# Mutating a minibinder against a Rhodospirillales cell wall hydrolase

The target is a cell wall hydrolase from Rhodospirillales, possibly a single domain of the protein.

Target sequence: MKHTAADADTLARTVFGEARGEKREGQTAVAWVIRNRVEMDLGNDGKPDWWGEGIQGVCKKPGQFSCWLKSDRNARIIQAVTIDHPVFRQCLLVADDVLRNAVADPTIGATHYHHHAIKPAWIKGATVTRRIGAHIFSRA

Starting design: MSKITQNGKEFTLEILEKIIQALEDYEETGEISESQKEAVNRIREASIGGYENMTIEQAVEVAEYYYDELKANQ

Folding the sequences together gives this model.
Amino acid sequence: MKHTAADADTLARTVFGEARGEKREGQTAVAWVIRNRVEMDLGNDGKPDWWGEGIQGVCKKPGQFSCWLKSDRNARIIQAVTIDHPVFRQCLLVADDVLRNAVADPTIGATHYHHHAIKPAWIKGATVTRRIGAHIFSRA
Amino acid sequence: MSKITQNGKEFTLEILEKIIQALEDYEETGEISESQKEAVNRIREASIGGYENMTIEQAVEVAEYYYDELKANQ
């Protein structure tokens, strides 16, 4: 998809915050959920579930990815991390692959995911598509 | 605009005000009401990831954003 270097960097930092402990497929899955939201969301203030605008807007939507909240301990980590960190380098490659269509969507069009140990309220209206690593992916 | 909906959970100004007040009460006394606990939990239930152990501070940060959005669109 069309994107800037800043878009790819923000996506990689989000994947690092959300999935740095996952294998590559799990990181790819998170990146694809963000991409799926970007492609489906064309701006919808006050409409059914609005996810933000563009890659950076979707990643930084308050209440969706906690790693960007000032009060979250990961916020400093994801903003400080550099290419010296081997896992962040992998997240950069994952982000690049997803944005360039170099890897297929492993989530079957998911727009949501959650850790398997929790049961979010929105799961009632969602169709579970796959479990990848620690996360359960859903279309909603 | 009377509410914000995120992941199927609705947030009115009343609900958001409860969440915001919960931080002040918690900082002062170390406790919050059952109604405030429910409102804070609603923020967690509306999230995708990273909120398993959401703190009151995190919930308030989100609630302040939603509050500002509702006010801006009245």

The starting design is a 74-residue minibinder, and the modelling finds no reliable way to seat it on the target. Every structure and every effect on binding described here comes from computation, not experiment. Each step mutates the running best, and all mutations are in the binder.

Step 1. In this binder, N7D, Q58K and E61N are predicted to reduce binding. They add an acid to a loop and make helix 3 more positive. The binder still has no settled position, so contacts cannot explain the loss. The starting design remains the running best.

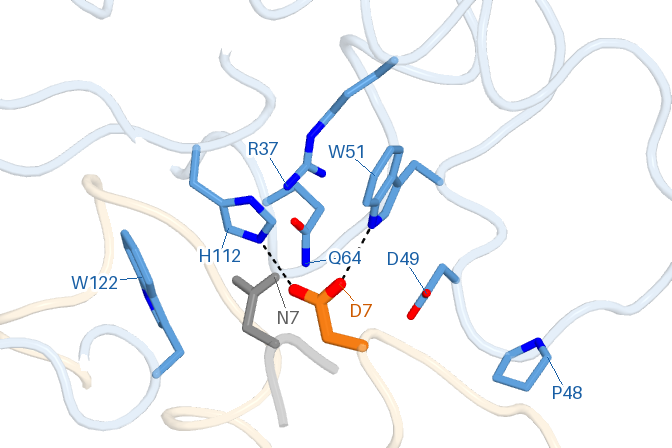
Binder N7D near target R37, W51 and H112, with the old side chain gray, the new one orange and target residues blue. These views use one predicted model apiece and draw its polar contacts as dashes; the text counts only contacts that most of the models share.

Step 2. With G8K and E61R, the binder is a weaker predicted hit than the running best. A loop glycine gains a long basic side chain, and a charge on helix 3 is reversed. Again there is no dependable placement to interpret, and both mutations are dropped.

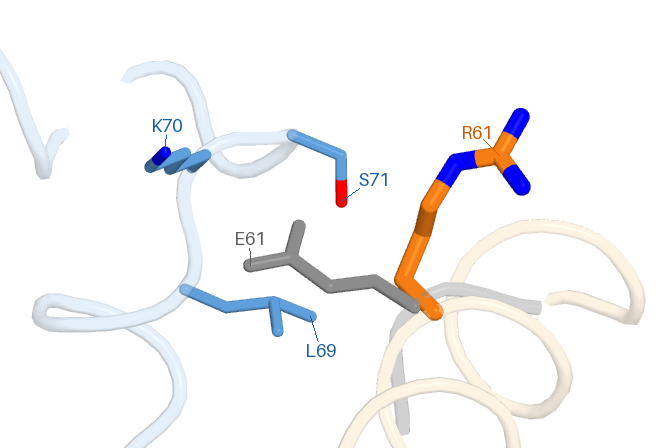
Binder E61R with target L69, K70 and S71.

Step 3. N7E, G49T and E52D leave the design a stronger predicted binder, and it now takes a defined position. Binder E7 forms a salt bridge with target R37 and hydrogen bonds to and rests against target H112. Binder T49 supplies what glycine cannot: a side chain that hydrogen bonds to the backbone of target Q64 and packs against target F65 and Y113. Binder D52 lies against target I118. Any of these could matter, and all three mutations are carried forward.

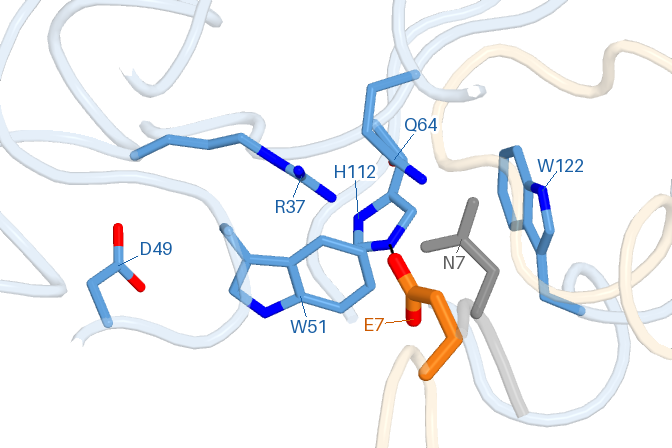
Binder N7E with target R37, W51 and H112.

Step 4. E45N, I48P and E61D tighten the modelled hold on the target, and all are kept. Binder I48 lay against target R37, W51, Q64, F65 and H112. Proline touches fewer of these, but its backbone hydrogen bonds to target R37 and to the backbone of target Y113, and binder T49 also gains a bond to that arginine. The ring may fix the loop in a shape suited to these bonds, though its effect is not isolated. Binder N45 keeps the contact with target A121, and binder D61 keeps those with target L69, K70 and S71.

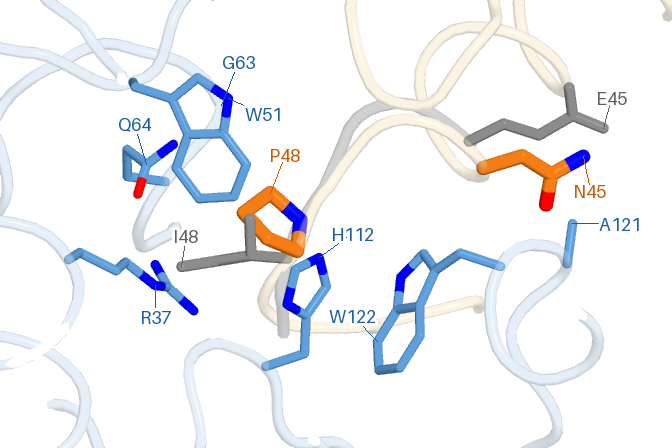
Binder I48P and E45N with target R37, W51, H112 and A121.

Step 5. Should G50P and Y65W be made, predicted recognition of the target deteriorates sharply, and the binder loses its defined position. Binder G50 makes a backbone hydrogen bond with target Y113. Proline has no amide hydrogen and allows few backbone shapes, so it could break that pairing. Tryptophan may also be too bulky where binder Y65 rests on target P62.

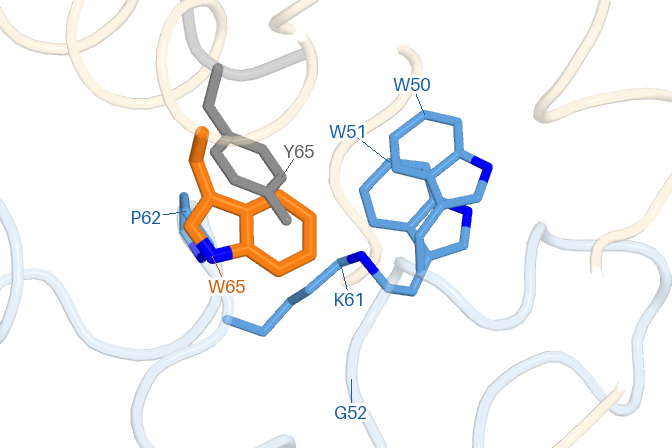
Binder Y65W with target W50, K61 and P62.

Step 6. The binder with F11W, E57T and V62M is predicted to underperform the running best by a wide margin, with no reliable placement. Binder F11, in strand 2, packs against target W50, while binder V62 sits against target P62, G63 and L69. Longer or larger groups may crowd these spots. Threonine at binder 57, whose backbone bonds to target S71, could also strain helix 3.

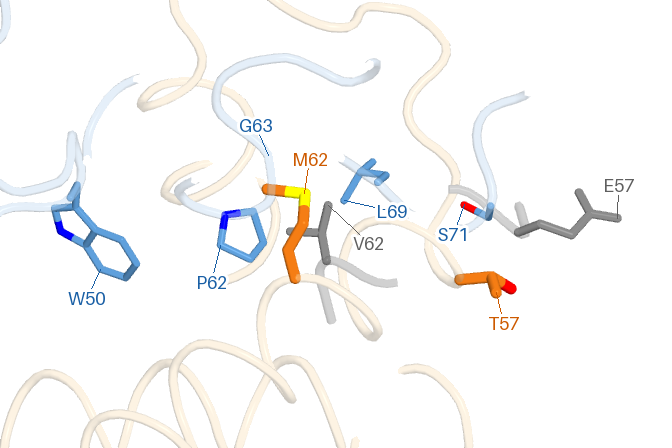
Binder V62M and E57T with target W50, P62, L69 and S71.

Step 7. In this binder, K3S, E7D and Y51F greatly reduce predicted binding. Binder D7, one carbon shorter than glutamate, loses the hydrogen bond to target H112 and only grazes the surface. Binder S3 gives up a faint contact with target P48, and binder I4 and Q6 lose packing too. Binder F51 adds target G63 and F65 to its contact with target S66, so more contact at one position does not guarantee a better design.

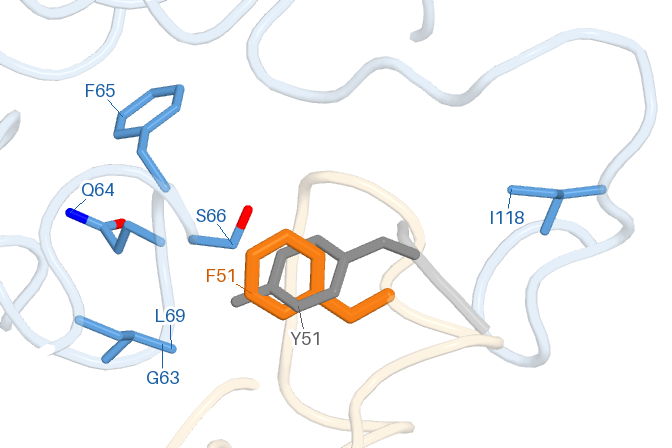
Binder Y51F with target G63, F65 and S66.

Step 8. With E7D, Y66F and E69A, the binder is a far weaker predicted hit and has no settled position. Each mutation threatens a polar link: binder E7 to target H112, binder Y66 to the backbone of target P62, and the salt bridge from binder E69 to target K61. Phenylalanine keeps a ring for packing but lacks the hydroxyl, and alanine has no charge. Which loss matters most is unclear.

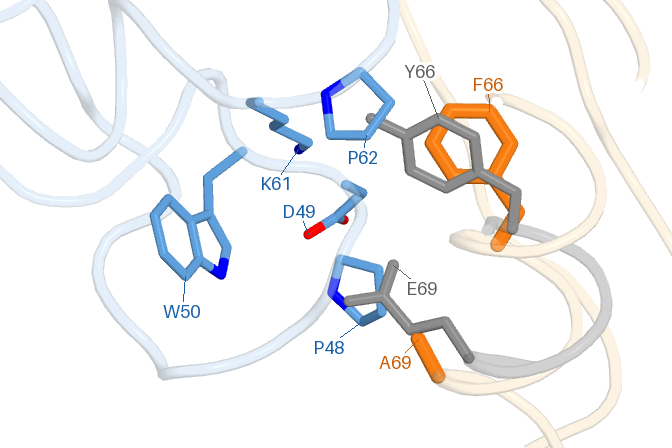
Binder Y66F and E69A with target W50, K61 and P62.

Step 9. Q6N and E57L leave the design a much weaker predicted binder that can no longer be placed reliably. Binder Q6, in strand 1, hydrogen bonds to the backbone of target W50 and packs against target W50 and W51. Asparagine offers the same amide with less reach, which may be the trouble. Leucine also removes a charge from helix 3, and the two effects cannot be separated.

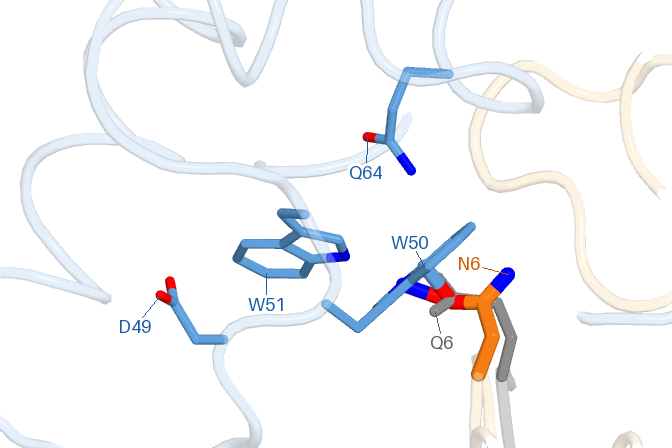
Binder Q6N with target W50, W51 and Q64.

Step 10. Q6V and P48W leave the modelled hold much looser, with no dependable arrangement. Valine cannot make a side-chain hydrogen bond to target W50. Tryptophan replaces a compact ring lying among target R37, W51 and H112, and its bulk could plausibly push the binder backbone away from target Y113.

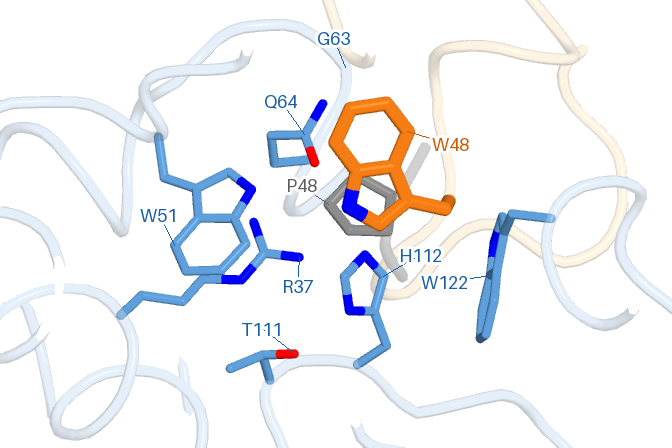
Binder P48W with target R37, W51 and H112.

Step 11. Should P48F and T49E be made, predicted recognition deteriorates severely, and the defined position is lost. Binder 48 again receives a large aromatic group. Glutamate might seem a good partner for target R37, but it cannot donate a hydrogen bond to the backbone of target Q64 as threonine can. It may also fit poorly against target F65 and Y113.

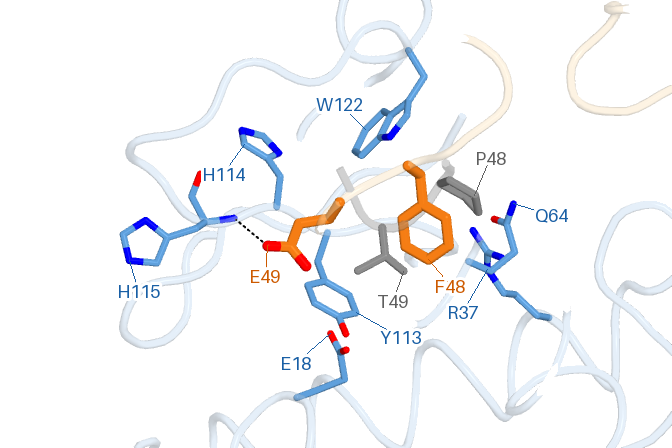
Binder P48F and T49E with target R37, Q64 and Y113.

Step 12. The binder with Y51I, Y65E and E69Y falls far behind the running best in the prediction, again without a settled position. It loses the rings that rest on target S66 and P62, along with the acid that pairs with target K61. Moving an acid to binder 65 and a ring to binder 69 does not make up for these changes, though the blame cannot be divided.

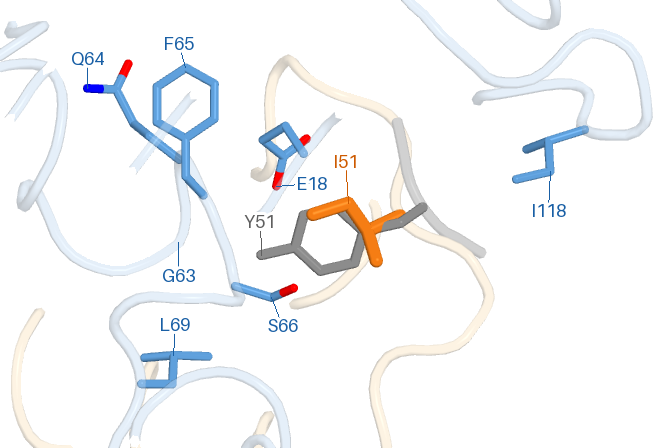
Binder Y51I with target G63, F65 and S66.

Step 13. In this binder, K9Q and V62I boost predicted binding, and both are carried forward. Binder 9 has no lasting target contact as either residue. Binder I62 keeps valine's packing against target P62, G63 and L69, and its extra carbon reaches target W50. A slightly better fill of this hydrophobic patch is a plausible explanation, although K9Q could act indirectly.

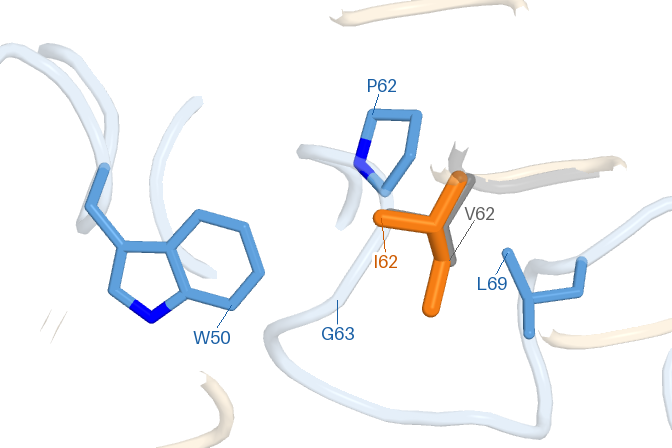
Binder V62I with target W50, P62, G63 and L69.

Step 14. With Q6H, S47R and Q58E, the binder is a far weaker predicted hit and cannot be placed with confidence. Binder S47 hydrogen bonds to the backbone of target G63 and, through its own backbone, to target W122. Arginine may not fit at such close range. Binder E58 puts an acid where glutamine bonded to the acidic target D72, and H6 puts the bond to target W50 at risk.

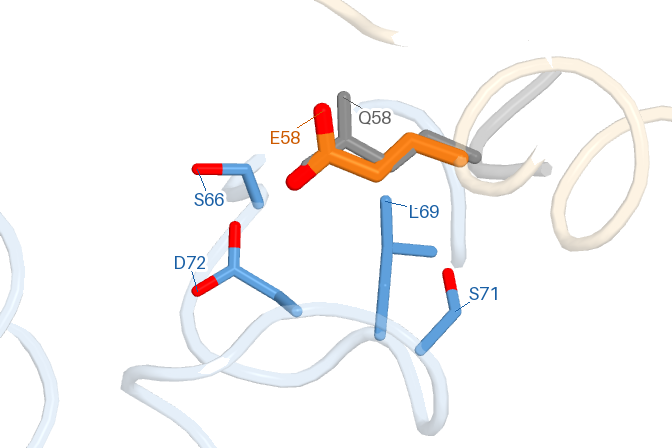
Binder Q58E with target L69, S71 and D72.

Step 15. Q6H and I62V leave the design about as good a predicted binder, and neither is adopted. Binder H6 loses the hydrogen bond to target W50 and only brushes that residue and target K61. Binder V62 loses its reach to target W50, while binder N45 gains a bond to the backbone of target A121. Neither lost contact looks essential, which tempers the explanation in step 13 and suggests that Q6H alone does not account for step 14.

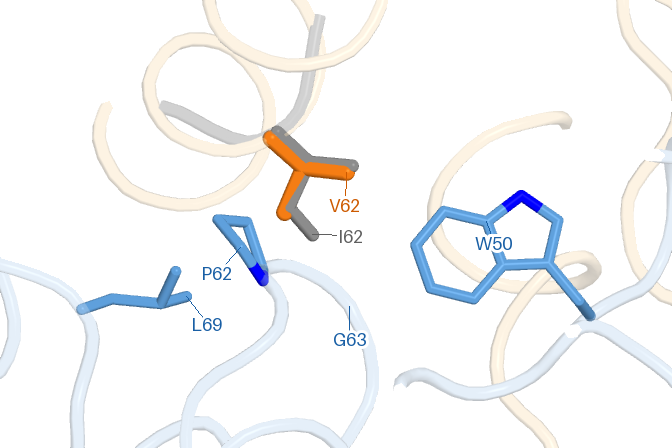
Binder I62V with target W50, P62, G63 and L69.

Step 16. E7N and A46S leave the modelled hold looser than that of the running best. Binder E7 hydrogen bonds to both target W51 and H112. Asparagine keeps only the bond to the histidine and picks up packing against target W122. In helix 2, binder A46 rests on target W50, whereas the more polar serine makes no lasting contact. Either loss could contribute.

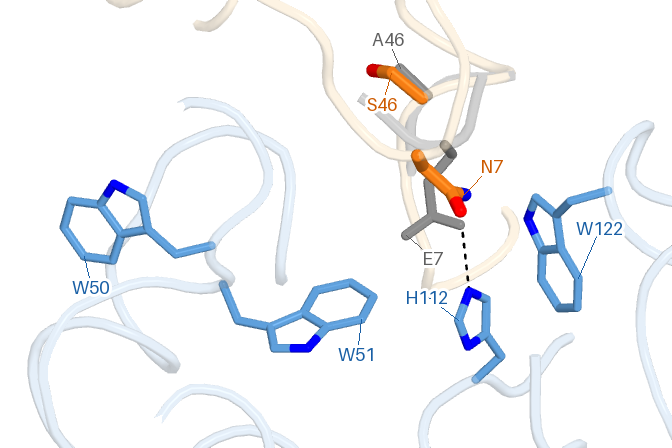
Binder E7N and A46S with target W50, W51, H112 and W122.

Step 17. Should M54L and Q58D be made, predicted recognition improves, and both are kept. Binder L54 just brushes target S66, where methionine had no lasting contact. Binder D58 still packs against target L69, but loses glutamine's hydrogen bonds to target S71 and D72 and sits near the like charge of that aspartate. These contacts do not explain the gain. Shifts elsewhere may help: binder N45 bonds to target A121, binder D52 meets target H115, and binder D61 packs against target S71, although binder Q6 loses its bond to target W50.

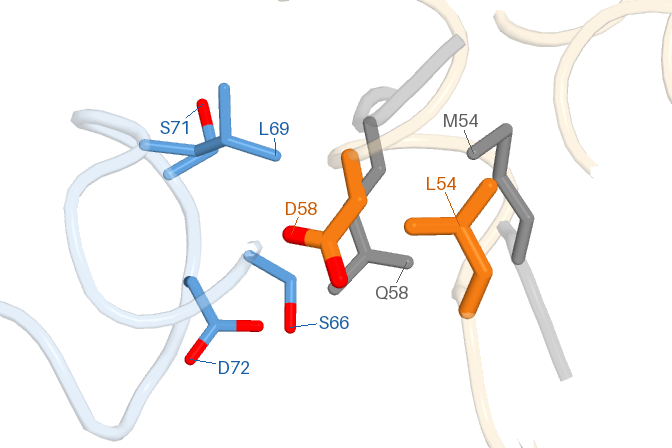
Binder Q58D and M54L with target S66, L69, S71 and D72.

Step 18. The binder with L54V, E57I and E64I is predicted to underperform the running best badly. Binder I64 cannot keep glutamate's salt bridge to target K70, and binder D61 also loses its salt bridge and hydrogen bond to that lysine. Binder V54 no longer reaches target S66, while binder I57 packs more fully against target S71. The lost charge pairing is the likeliest cause, and the branched side chains may also disturb helix 3.

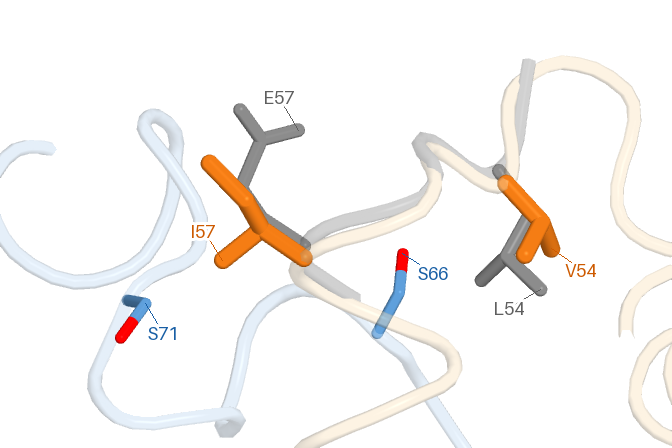
Binder E57I and L54V with target S66 and S71.

Step 19. In this binder, E27K and E57N leave predicted binding essentially unaltered, and neither is kept. Binder 27, in helix 1, has no lasting target contact with either charge. Binder 57 only grazes target S71 before and after, which fits the small effect.

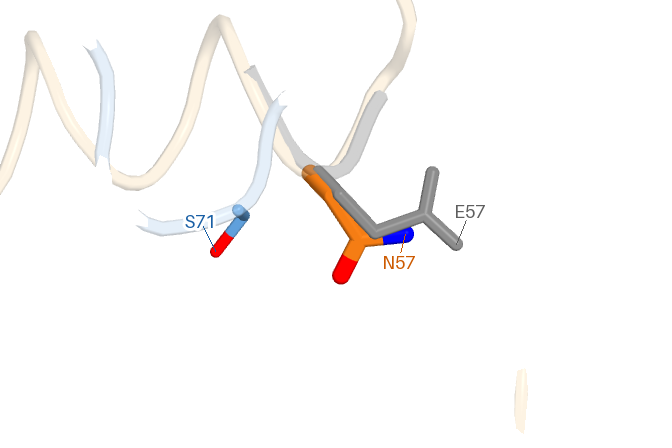
Binder E57N with target S71.

The overall best is the design from step 17, carrying N7E, K9Q, E45N, I48P, G49T, E52D, M54L, Q58D, E61D and V62I. Its predicted binding is far better than the starting design's, and its interface is modelled with confidence.

Final design: MSKITQEGQEFTLEILEKIIQALEDYEETGEISESQKEAVNRIRNASPTGYDNLTIEDAVDIAEYYYDELKANQ

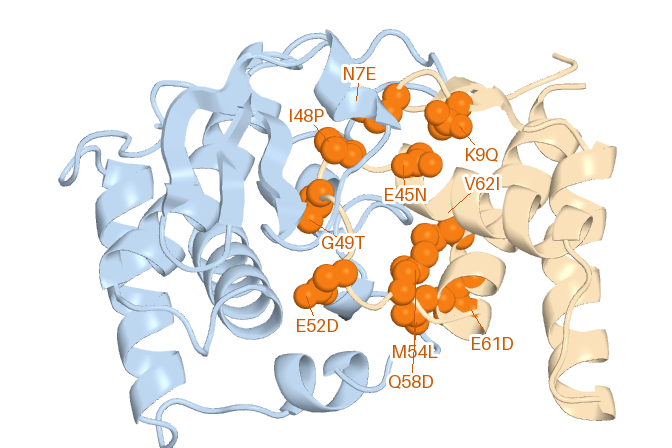
The whole final complex, with the target pale blue, the binder pale orange and side chains that differ from the start as orange spheres.

What does this target want from a binder? The predictions favor a close-fitting loop at binder 47 to 52. Small S47 bonds to target G63 and W122, while P48 and G50 pair with the backbone of target Y113. Binder T49 combines hydrogen bonds to target R37 and Q64 with aromatic packing. Binder Y51 lays a ring against target F65 and S66, and binder D52 rests on target H115 and I118. Nearby, they favor glutamate at binder 7, long enough to bond to both target W51 and H112, with binder N45 against target A121.

Along helix 3, the predictions favor acids at binder 61 and 64 for target K70, isoleucine or valine at binder 62 against target P62, G63 and L69, and tyrosine at binder 65 against target K61 and P62. Binder D58 is accepted beside target L69 despite the nearby acid.

Designs fare worse in the predictions when they carry bulky residues at binder 47 or 48, glutamate at 49, proline at 50 or a shorter side chain at 7, or when they lose the acids at 61, 64 or 69. Every step changes several residues at once, so these preferences are inferences about combinations and remain to be tested singly.